# Redesigning an antibody Fv against a DUF4911 domain-containing protein

The target is a DUF4911 domain-containing protein from Actinomycetota: MPDRTTYEIVIRGRPSARLLRPLLDDFTFEHHDDGTTGLIGPVTDTAHLHGLLAHLASVNAEVISIAPLTDQSDHRPRSATP

The starting Fv, numbered sequentially along each chain, is: VH: QVQLVQSGAEVKKPGSSVKVSCKASGYTSNIYSISWVRQAPGQGLEYLGIIYVYSGRINYNEKFKGRVTITADKSTSTAYMELSSLRSEDTAVYYCARRPLLKNSSDYGMEVWGQGTMVTVSS VL: DVVMTQSPLSLPVTLGQPASISCRSSQSLLDWLEITQLYWFQQRPGQSPRRLIYKVSNRASGVPDRFSGSGSGTDFTLKISRVEAEDVGVYYCMQSVQYPYTFGQGTKLEIK

A model of the two together, with the target as the first chain:
Amino acid sequence: MPDRTTYEIVIRGRPSARLLRPLLDDFTFEHHDDGTTGLIGPVTDTAHLHGLLAHLASVNAEVISIAPLTDQSDHRPRSATP
Amino acid sequence: QVQLVQSGAEVKKPGSSVKVSCKASGYTSNIYSISWVRQAPGQGLEYLGIIYVYSGRINYNEKFKGRVTITADKSTSTAYMELSSLRSEDTAVYYCARRPLLKNSSDYGMEVWGQGTMVTVSS
Amino acid sequence: DVVMTQSPLSLPVTLGQPASISCRSSQSLLDWLEITQLYWFQQRPGQSPRRLIYKVSNRASGVPDRFSGSGSGTDFTLKISRVEAEDVGVYYCMQSVQYPYTFGQGTKLEIK
């Protein structure tokens, strides 16, 4: 299994790009009708994920959800704990 | 290779509804979005909305609020756009399009387009 | 909504000559990530639109290098260094800085 996993991190609102830019080179941003923003991108390891979350916390971004995404055909959604 | 194959042309009466399908084939990932764009004959492109297939989240163009419904079925890799209360002005080719996977972050372009579905609204 | 204005709307060009299409937006297309969200599409007669340029100046895969994009802020340009017969069609700029995404009116390129 490759080390990299694509994650979706959902945050409330539309945080300042200046505050998020260092983490964003490989992330896609999706603005939702419900006022949330999806941050979707590769996570290389656990330390990388913790670094992303620590950065979001440091800028008071409200994280609503964090989930790894399936990346192959026929993968079924499954419950998982981080 | 990824293709988007849309349902066939439709002729509808004013006041009715149309539902256009867009099936993704040759694709191995659920991490994509499907946008819907229409083009009236001889006219430009008009964005209708987008669905993020993995989450089911949707953004609509407010111009069509209340008339357009976008859905997706992950098990069949098919997205749908339904337009209700049809008027003659809704006569157009309806396209679905997919933006790239995360290979180039912040790329919101429509990389792959369906062949289009002609919807004609006439009495 | 962000208004996208193209100029000219009709562009007759002699084969082998350069062509230039302007796109202006009603507001800056620099997004909250400080990335400029401006795209160009080509629609050949009877075909679906095709992506030419993403994020101002990046050519999409398979797009010849005679196509180039430039600009910043609210003013953008698509250039074709030497027009070929296969370039006939309508060209659209698009912004994705805010919903709904919006397109320019289109520029019809014809060989004269």

All structures here are computed models, and the binding outcomes are predictions drawn from them, not measurements.

## Round 1

VL alanine 60, in CDR-L2 and without lasting target contact, changes to aspartate. Following this substitution, the Fv is predicted to bind about as strongly as before. The aspartate also stays clear of the target, and the starting design remains the parent sequence.

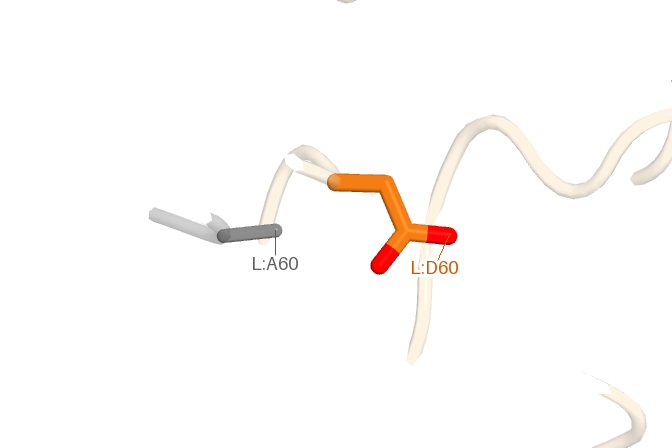
VL alanine 60 (gray) to aspartate (orange), with no target residue (blue in these close-ups) near enough to draw. Only one of the repeated predictions is pictured each time, with dashes for its possible hydrogen bonds; the discussion ignores those that don't recur across predictions.

## Round 2

VH serine 33, in CDR-H1, has no regular partner on the target. Changing it to valine yields a tighter predicted binder, and valine joins the parent sequence. It finds no partner either, but VH Asn59 trades a hydrogen bond to target His31 for one to target Asp33, so the benefit may be indirect.

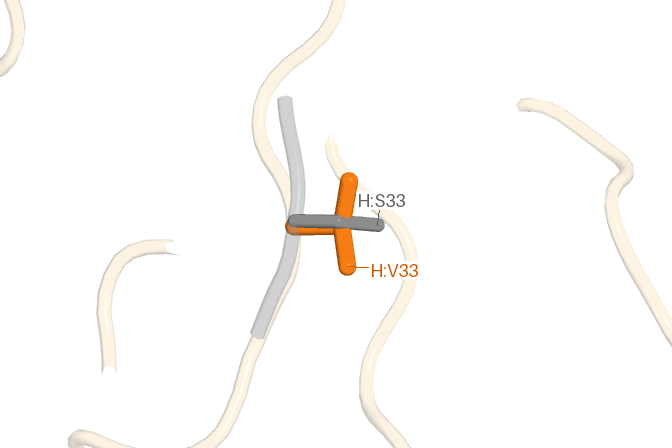
VH serine 33 to valine, with no target residue in drawing range.

## Round 3

VH isoleucine 58, in CDR-H2, only grazes target Asp33. If it changes to threonine, the complex is expected to form about as readily. Threonine grazes the same residue and is not kept.

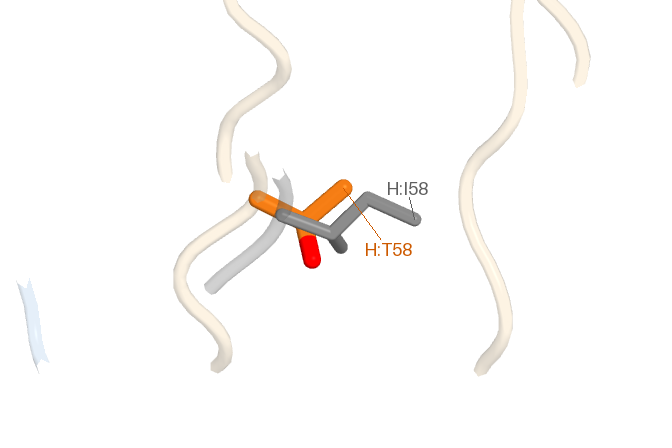
VH isoleucine 58 to threonine, with no target residue near enough to show.

## Round 4

VL leucine 33 changes to glutamine, and VL serine 96 to glycine. The CDR-L1 leucine rests against target Ala17 and Phe29, while the CDR-L3 serine makes no stable contact. The pair boosts predicted affinity, and both are kept.

Glutamine preserves the packing and adds a hydrogen bond to target Arg21. Glycine stays off the target, and VH Leu101 now meets target Glu30. The new bond may help, but neither substitution can be credited alone.

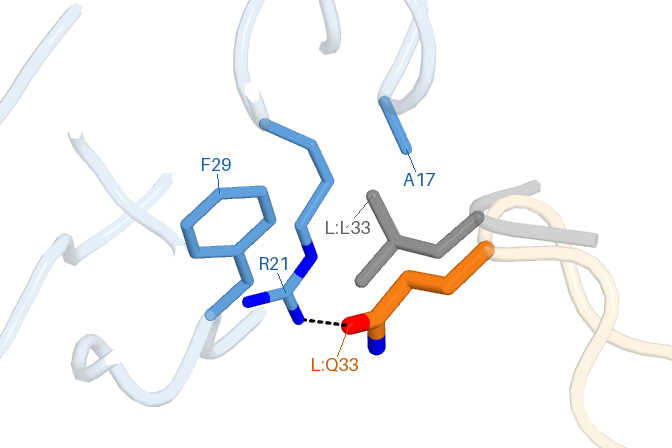
VL leucine 33 to glutamine, beside target Ala17, Arg21 and Phe29.

## Round 5

VH serine 29, hydrogen-bonded to target Asp71, changes to arginine, and VH isoleucine 58, skimming target Asp33, changes to histidine. This variant's predicted affinity sinks below that of the parent sequence, which stands.

The Fv shifts, and the histidine packs and hydrogen-bonds with target Asp33. The arginine, however, merely brushes target Gln72, and VH Ile31 loses target Thr6 and Asp71. These CDR-H1 losses may outweigh the gains in CDR-H2.

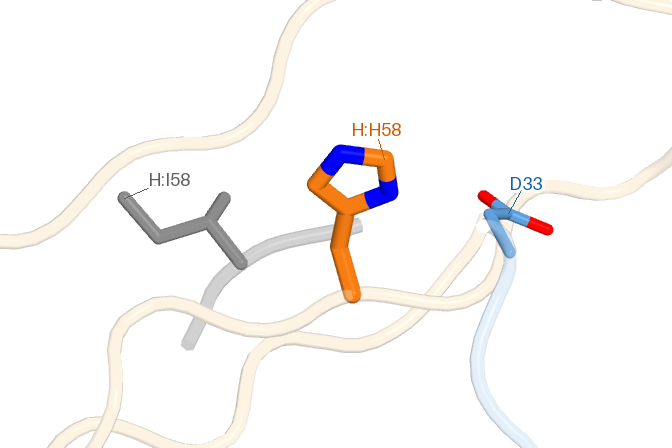
VH isoleucine 58 to histidine, beside target Asp33.

## Round 6

VL alanine 60, still without a target partner, again changes to aspartate. Following this substitution, the Fv is predicted to bind more strongly, and aspartate is carried forward.

It makes no lasting contact itself, but VH Leu101 and Ser106 in CDR-H3 now engage target Thr28. The contacts do not explain that link. Comparison with round 1 suggests that the effect depends on the surrounding sequence.

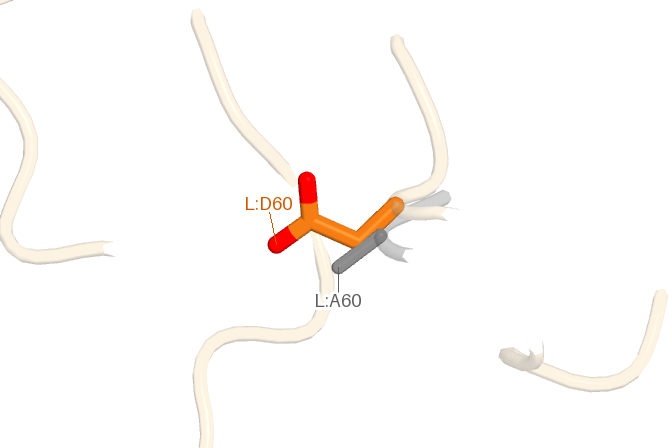
VL alanine 60 to aspartate, with no target residue close enough to draw.

## Round 7

VH isoleucine 58, still at the fringe of target Asp33, again changes to threonine. Applied to this parent sequence, the substitution yields a looser predicted binder and is dropped. Threonine has no steady contact, VH Ser106 loses its backbone bond to target Thr28, and VL Trp32 leaves target Arg14. The cost may therefore arise in other loops.

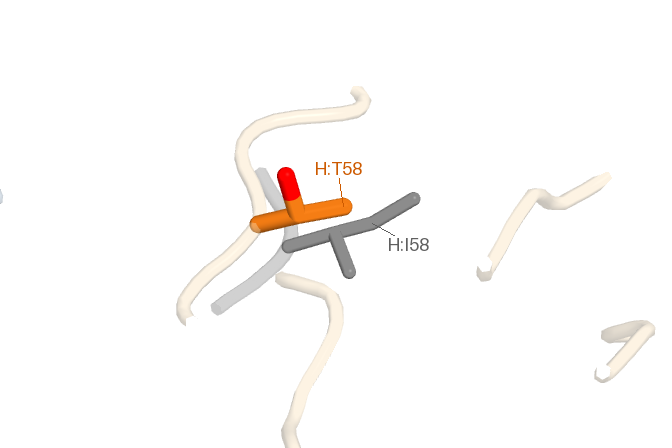
VH isoleucine 58 to threonine, with no target residue in drawing range.

## Round 8

VL glutamine 33 changes to leucine, and VL glycine 96 to arginine. The glutamine contacts target Ala17, Arg21 and Phe29, while the glycine just reaches target His31. With both substitutions, the complex is expected to form more readily, and both enter the parent sequence.

Leucine lies against the rings of target Phe29 and His31, and arginine has no fixed partner. The Fv repositions, letting the backbone of VH Gly26 and Tyr27 hydrogen-bond to target Asp74 while that tyrosine packs against target Ser73. This longer CDR-H1 grip may explain the gain, though which substitution produces it is unresolved.

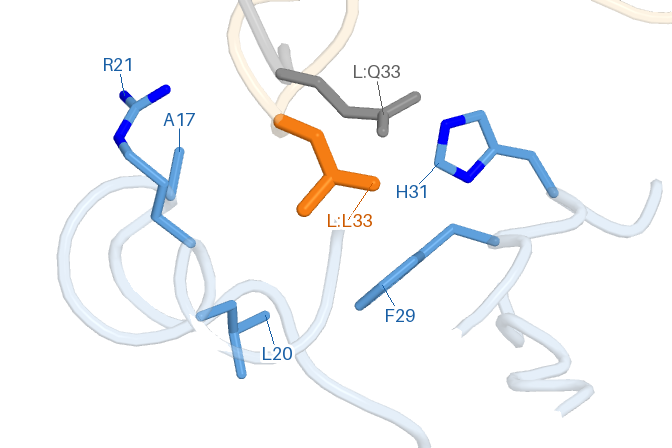
VL glutamine 33 to leucine, among target Ala17, Leu20, Arg21, Phe29 and His31.

## Round 9

VH tyrosine 54, a CDR-H2 residue leaning on target Leu69, changes to phenylalanine. The substitution leaves predicted affinity about level and is not kept. Phenylalanine touches both Ile40 and Leu69 of the target, suggesting that this hydrophobic patch does not need the hydroxyl.

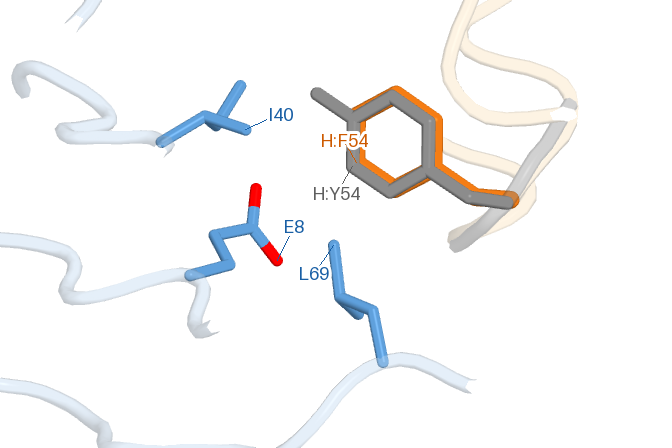
VH tyrosine 54 to phenylalanine, near target Glu8, Ile40 and Leu69.

## Round 10

VL leucine 33, against target Phe29 and His31, changes to valine. The variant's predicted affinity stays level with that of the parent sequence, which is retained. Valine reaches both rings, so a smaller aliphatic side chain seems sufficient, although polar contacts elsewhere rearrange.

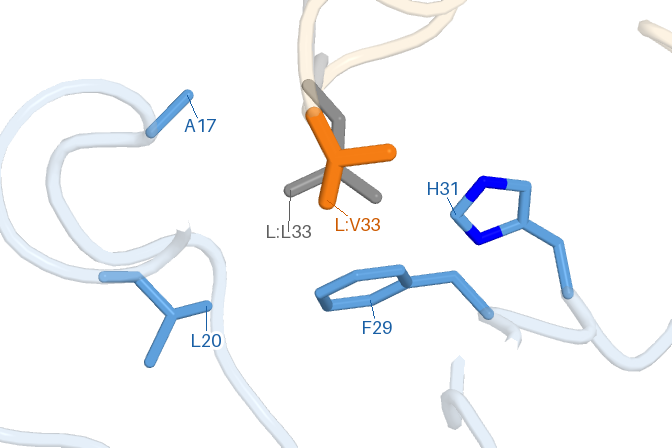
VL leucine 33 to valine, near target Ala17, Leu20, Phe29 and His31.

## Round 11

VH lysine 103 changes to tyrosine, and VL leucine 33 to phenylalanine. The CDR-H3 lysine hydrogen-bonds to the backbone of target Leu24 and Phe27 and lies along the latter; the leucine touches target Phe29 and His31. Following these substitutions, the Fv is predicted to bind more weakly, and neither is kept.

Phenylalanine extends its packing to target Ala17, Leu20 and Thr37, but tyrosine only rests on target Asp26. Lysine's amine suits the backbone carbonyls near a helix end, so its loss is a plausible cause, though phenylalanine's bulk could also contribute.

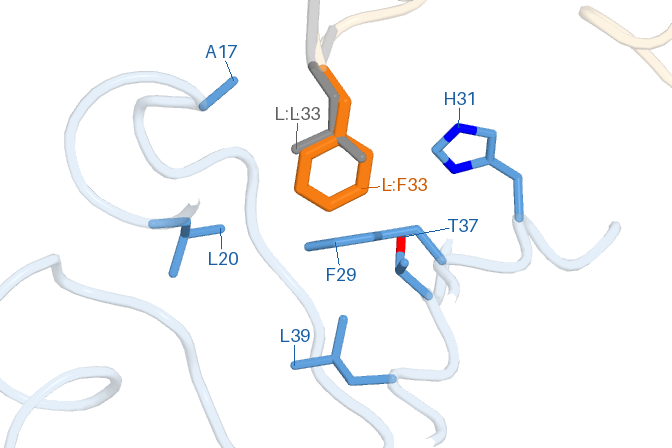
VL leucine 33 to phenylalanine, among target Ala17, Leu20, Phe29, His31 and Thr37.

## Round 12

VL glutamate 34, which touches target Ala17 and forms a salt bridge with target Arg21, changes to arginine. This yields a binder predicted to match the parent sequence, so glutamate stays. Arginine holds no steady contact, implying that the salt bridge adds little net benefit.

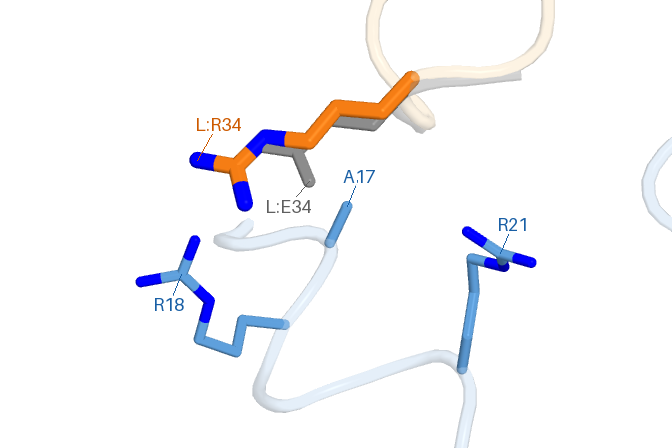
VL glutamate 34 to arginine, near target Ala17, Arg18 and Arg21.

## Round 13

VH serine 55, in CDR-H2, lightly touches target Glu8. If it changes to asparagine, the complex is expected to form about as readily, and the parent sequence stands. Asparagine hydrogen-bonds to target Glu8, but CDR-L1 loses contacts with target His31, perhaps cancelling the gain.

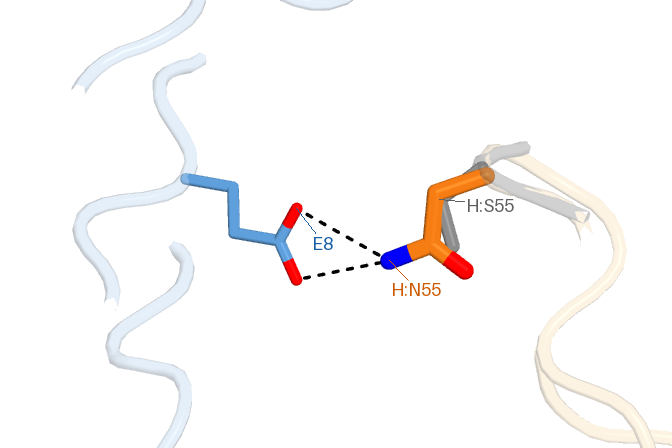
VH serine 55 to asparagine, beside target Glu8.

## Round 14

VL tryptophan 32, spread across target Arg14, Pro15, Leu20, His31 and Thr37, changes to alanine. The substitution spares predicted affinity but is not adopted.

Alanine still touches target Arg14 and forms a backbone hydrogen bond with target Ala17, while VH Lys103 gains contacts with target Asp25 and Asp26. These adjustments may compensate for the missing ring, so a broad footprint need not make a residue essential.

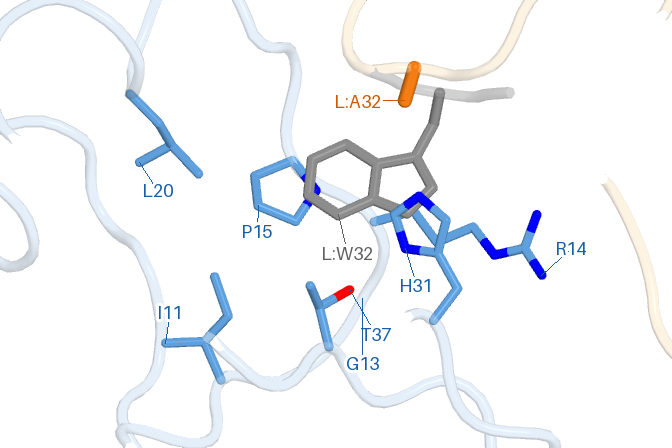
VL tryptophan 32 to alanine, among target Arg14, Pro15, Leu20, His31 and Thr37.

## Round 15

VL leucine 33, packed against target Phe29 and His31, changes to threonine. The variant's predicted affinity falls below that of the parent sequence, so leucine stays.

Threonine touches only target Ala17, and VH Gly26 and Tyr27 lose their bonds to target Asp74. Since similarly sized valine is tolerated, polarity may be the problem in this pose. Polar glutamine features in the gain of round 4, but with a companion substitution and before the Fv repositions.

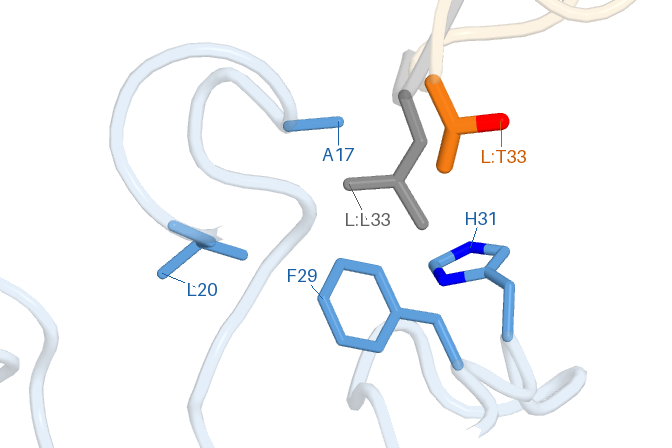
VL leucine 33 to threonine, near target Ala17, Leu20, Phe29 and His31.

## Round 16

VH isoleucine 31 changes to arginine, and VH arginine 57 to isoleucine. The original isoleucine sits against target Leu69 and Asp71. The original arginine packs and hydrogen-bonds with target His32 and forms a salt bridge with target Asp34. Following these substitutions, the Fv is predicted to bind far more weakly, and both are discarded.

The modelled complex is too uncertain to assign new contacts. Placing a charge on a packing surface and removing a salt bridge could each be costly, but their effects cannot be separated.

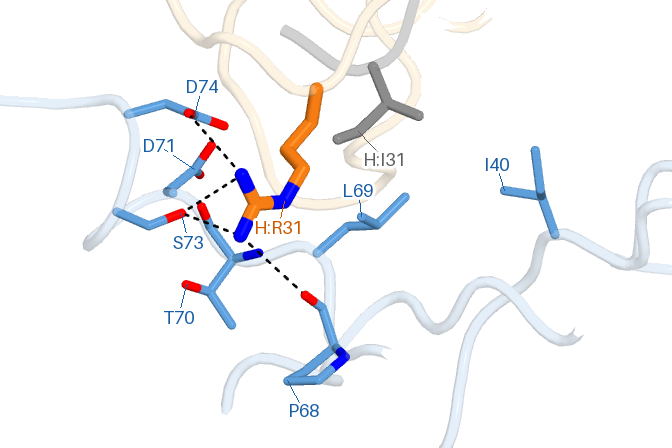
VH isoleucine 31 to arginine, shown with target residues including Ile40, Leu69 and Asp71.

## Round 17

VH asparagine 30 changes to threonine, and VH serine 55 to phenylalanine. The asparagine hydrogen-bonds through its side chain and backbone along target Thr70, Asp71 and Gln72, while the serine grazes target Glu8. The pair yields a much looser predicted binder and is rejected.

Phenylalanine packs against target Glu8, Ile40 and Leu69, but threonine has no lasting contact, and VH Gly26 and Tyr27 lose their bonds to target Asp74. Disruption of the CDR-H1 network is a likely cause, although the bulky phenylalanine may share responsibility.

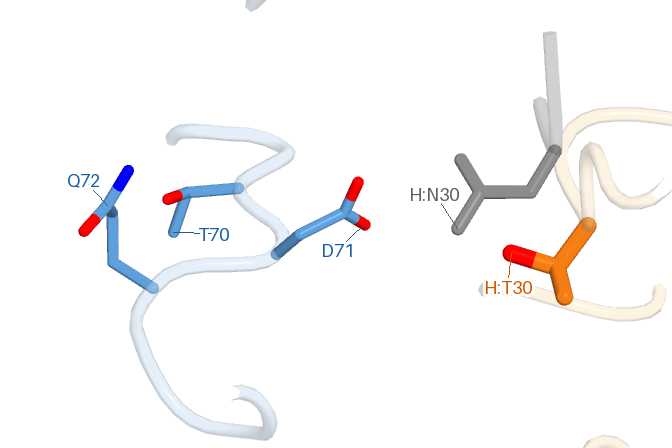
VH asparagine 30 to threonine, beside target Thr70, Asp71 and Gln72.

## What the target wants

The best design, from round 8, carries VH serine 33 to valine, VL alanine 60 to aspartate and VL serine 96 to arginine. It is predicted to bind far better than the start, with a confidently modelled interface.

Its sequence is: VH: QVQLVQSGAEVKKPGSSVKVSCKASGYTSNIYVISWVRQAPGQGLEYLGIIYVYSGRINYNEKFKGRVTITADKSTSTAYMELSSLRSEDTAVYYCARRPLLKNSSDYGMEVWGQGTMVTVSS VL: DVVMTQSPLSLPVTLGQPASISCRSSQSLLDWLEITQLYWFQQRPGQSPRRLIYKVSNRDSGVPDRFSGSGSGTDFTLKISRVEAEDVGVYYCMQRVQYPYTFGQGTKLEIK

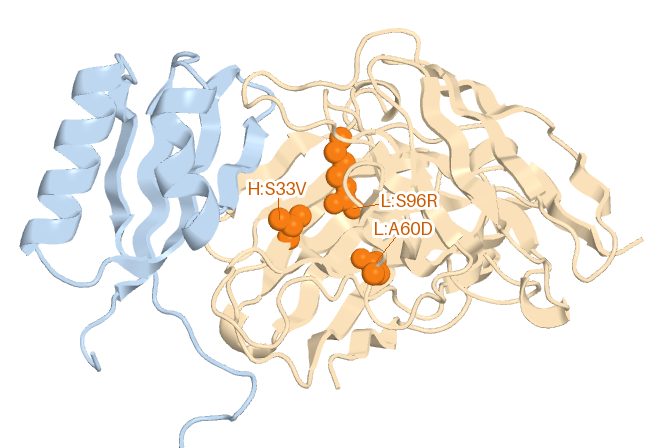
The final complex, with the target pale blue, the binder pale orange and side chains that differ from the start as orange spheres.

None of the retained substitutions steadily touches the target, so they probably act through loop shape or docking orientation.

The predictions favor CDR-H1 lying along target residues 69 to 74, with hydrogen-bonding serine and asparagine at VH 29 and 30 and hydrophobic isoleucine at VH 31. They also favor positive side chains at VH 57, facing target His32 and Asp34, and at VH 103, facing the backbone of target Leu24 and Phe27. These preferences are inferred from paired substitutions. In the final pose, single substitutions support leucine or valine at VL 33, against target Phe29 and His31.

VH 54 and 55 and VL 32 and 34 each tolerate the single replacement tried. The predictions favor avoiding threonine at VL 33 and VH 58, and keeping the CDR-H1 hydrogen bonds over trading them for extra packing elsewhere.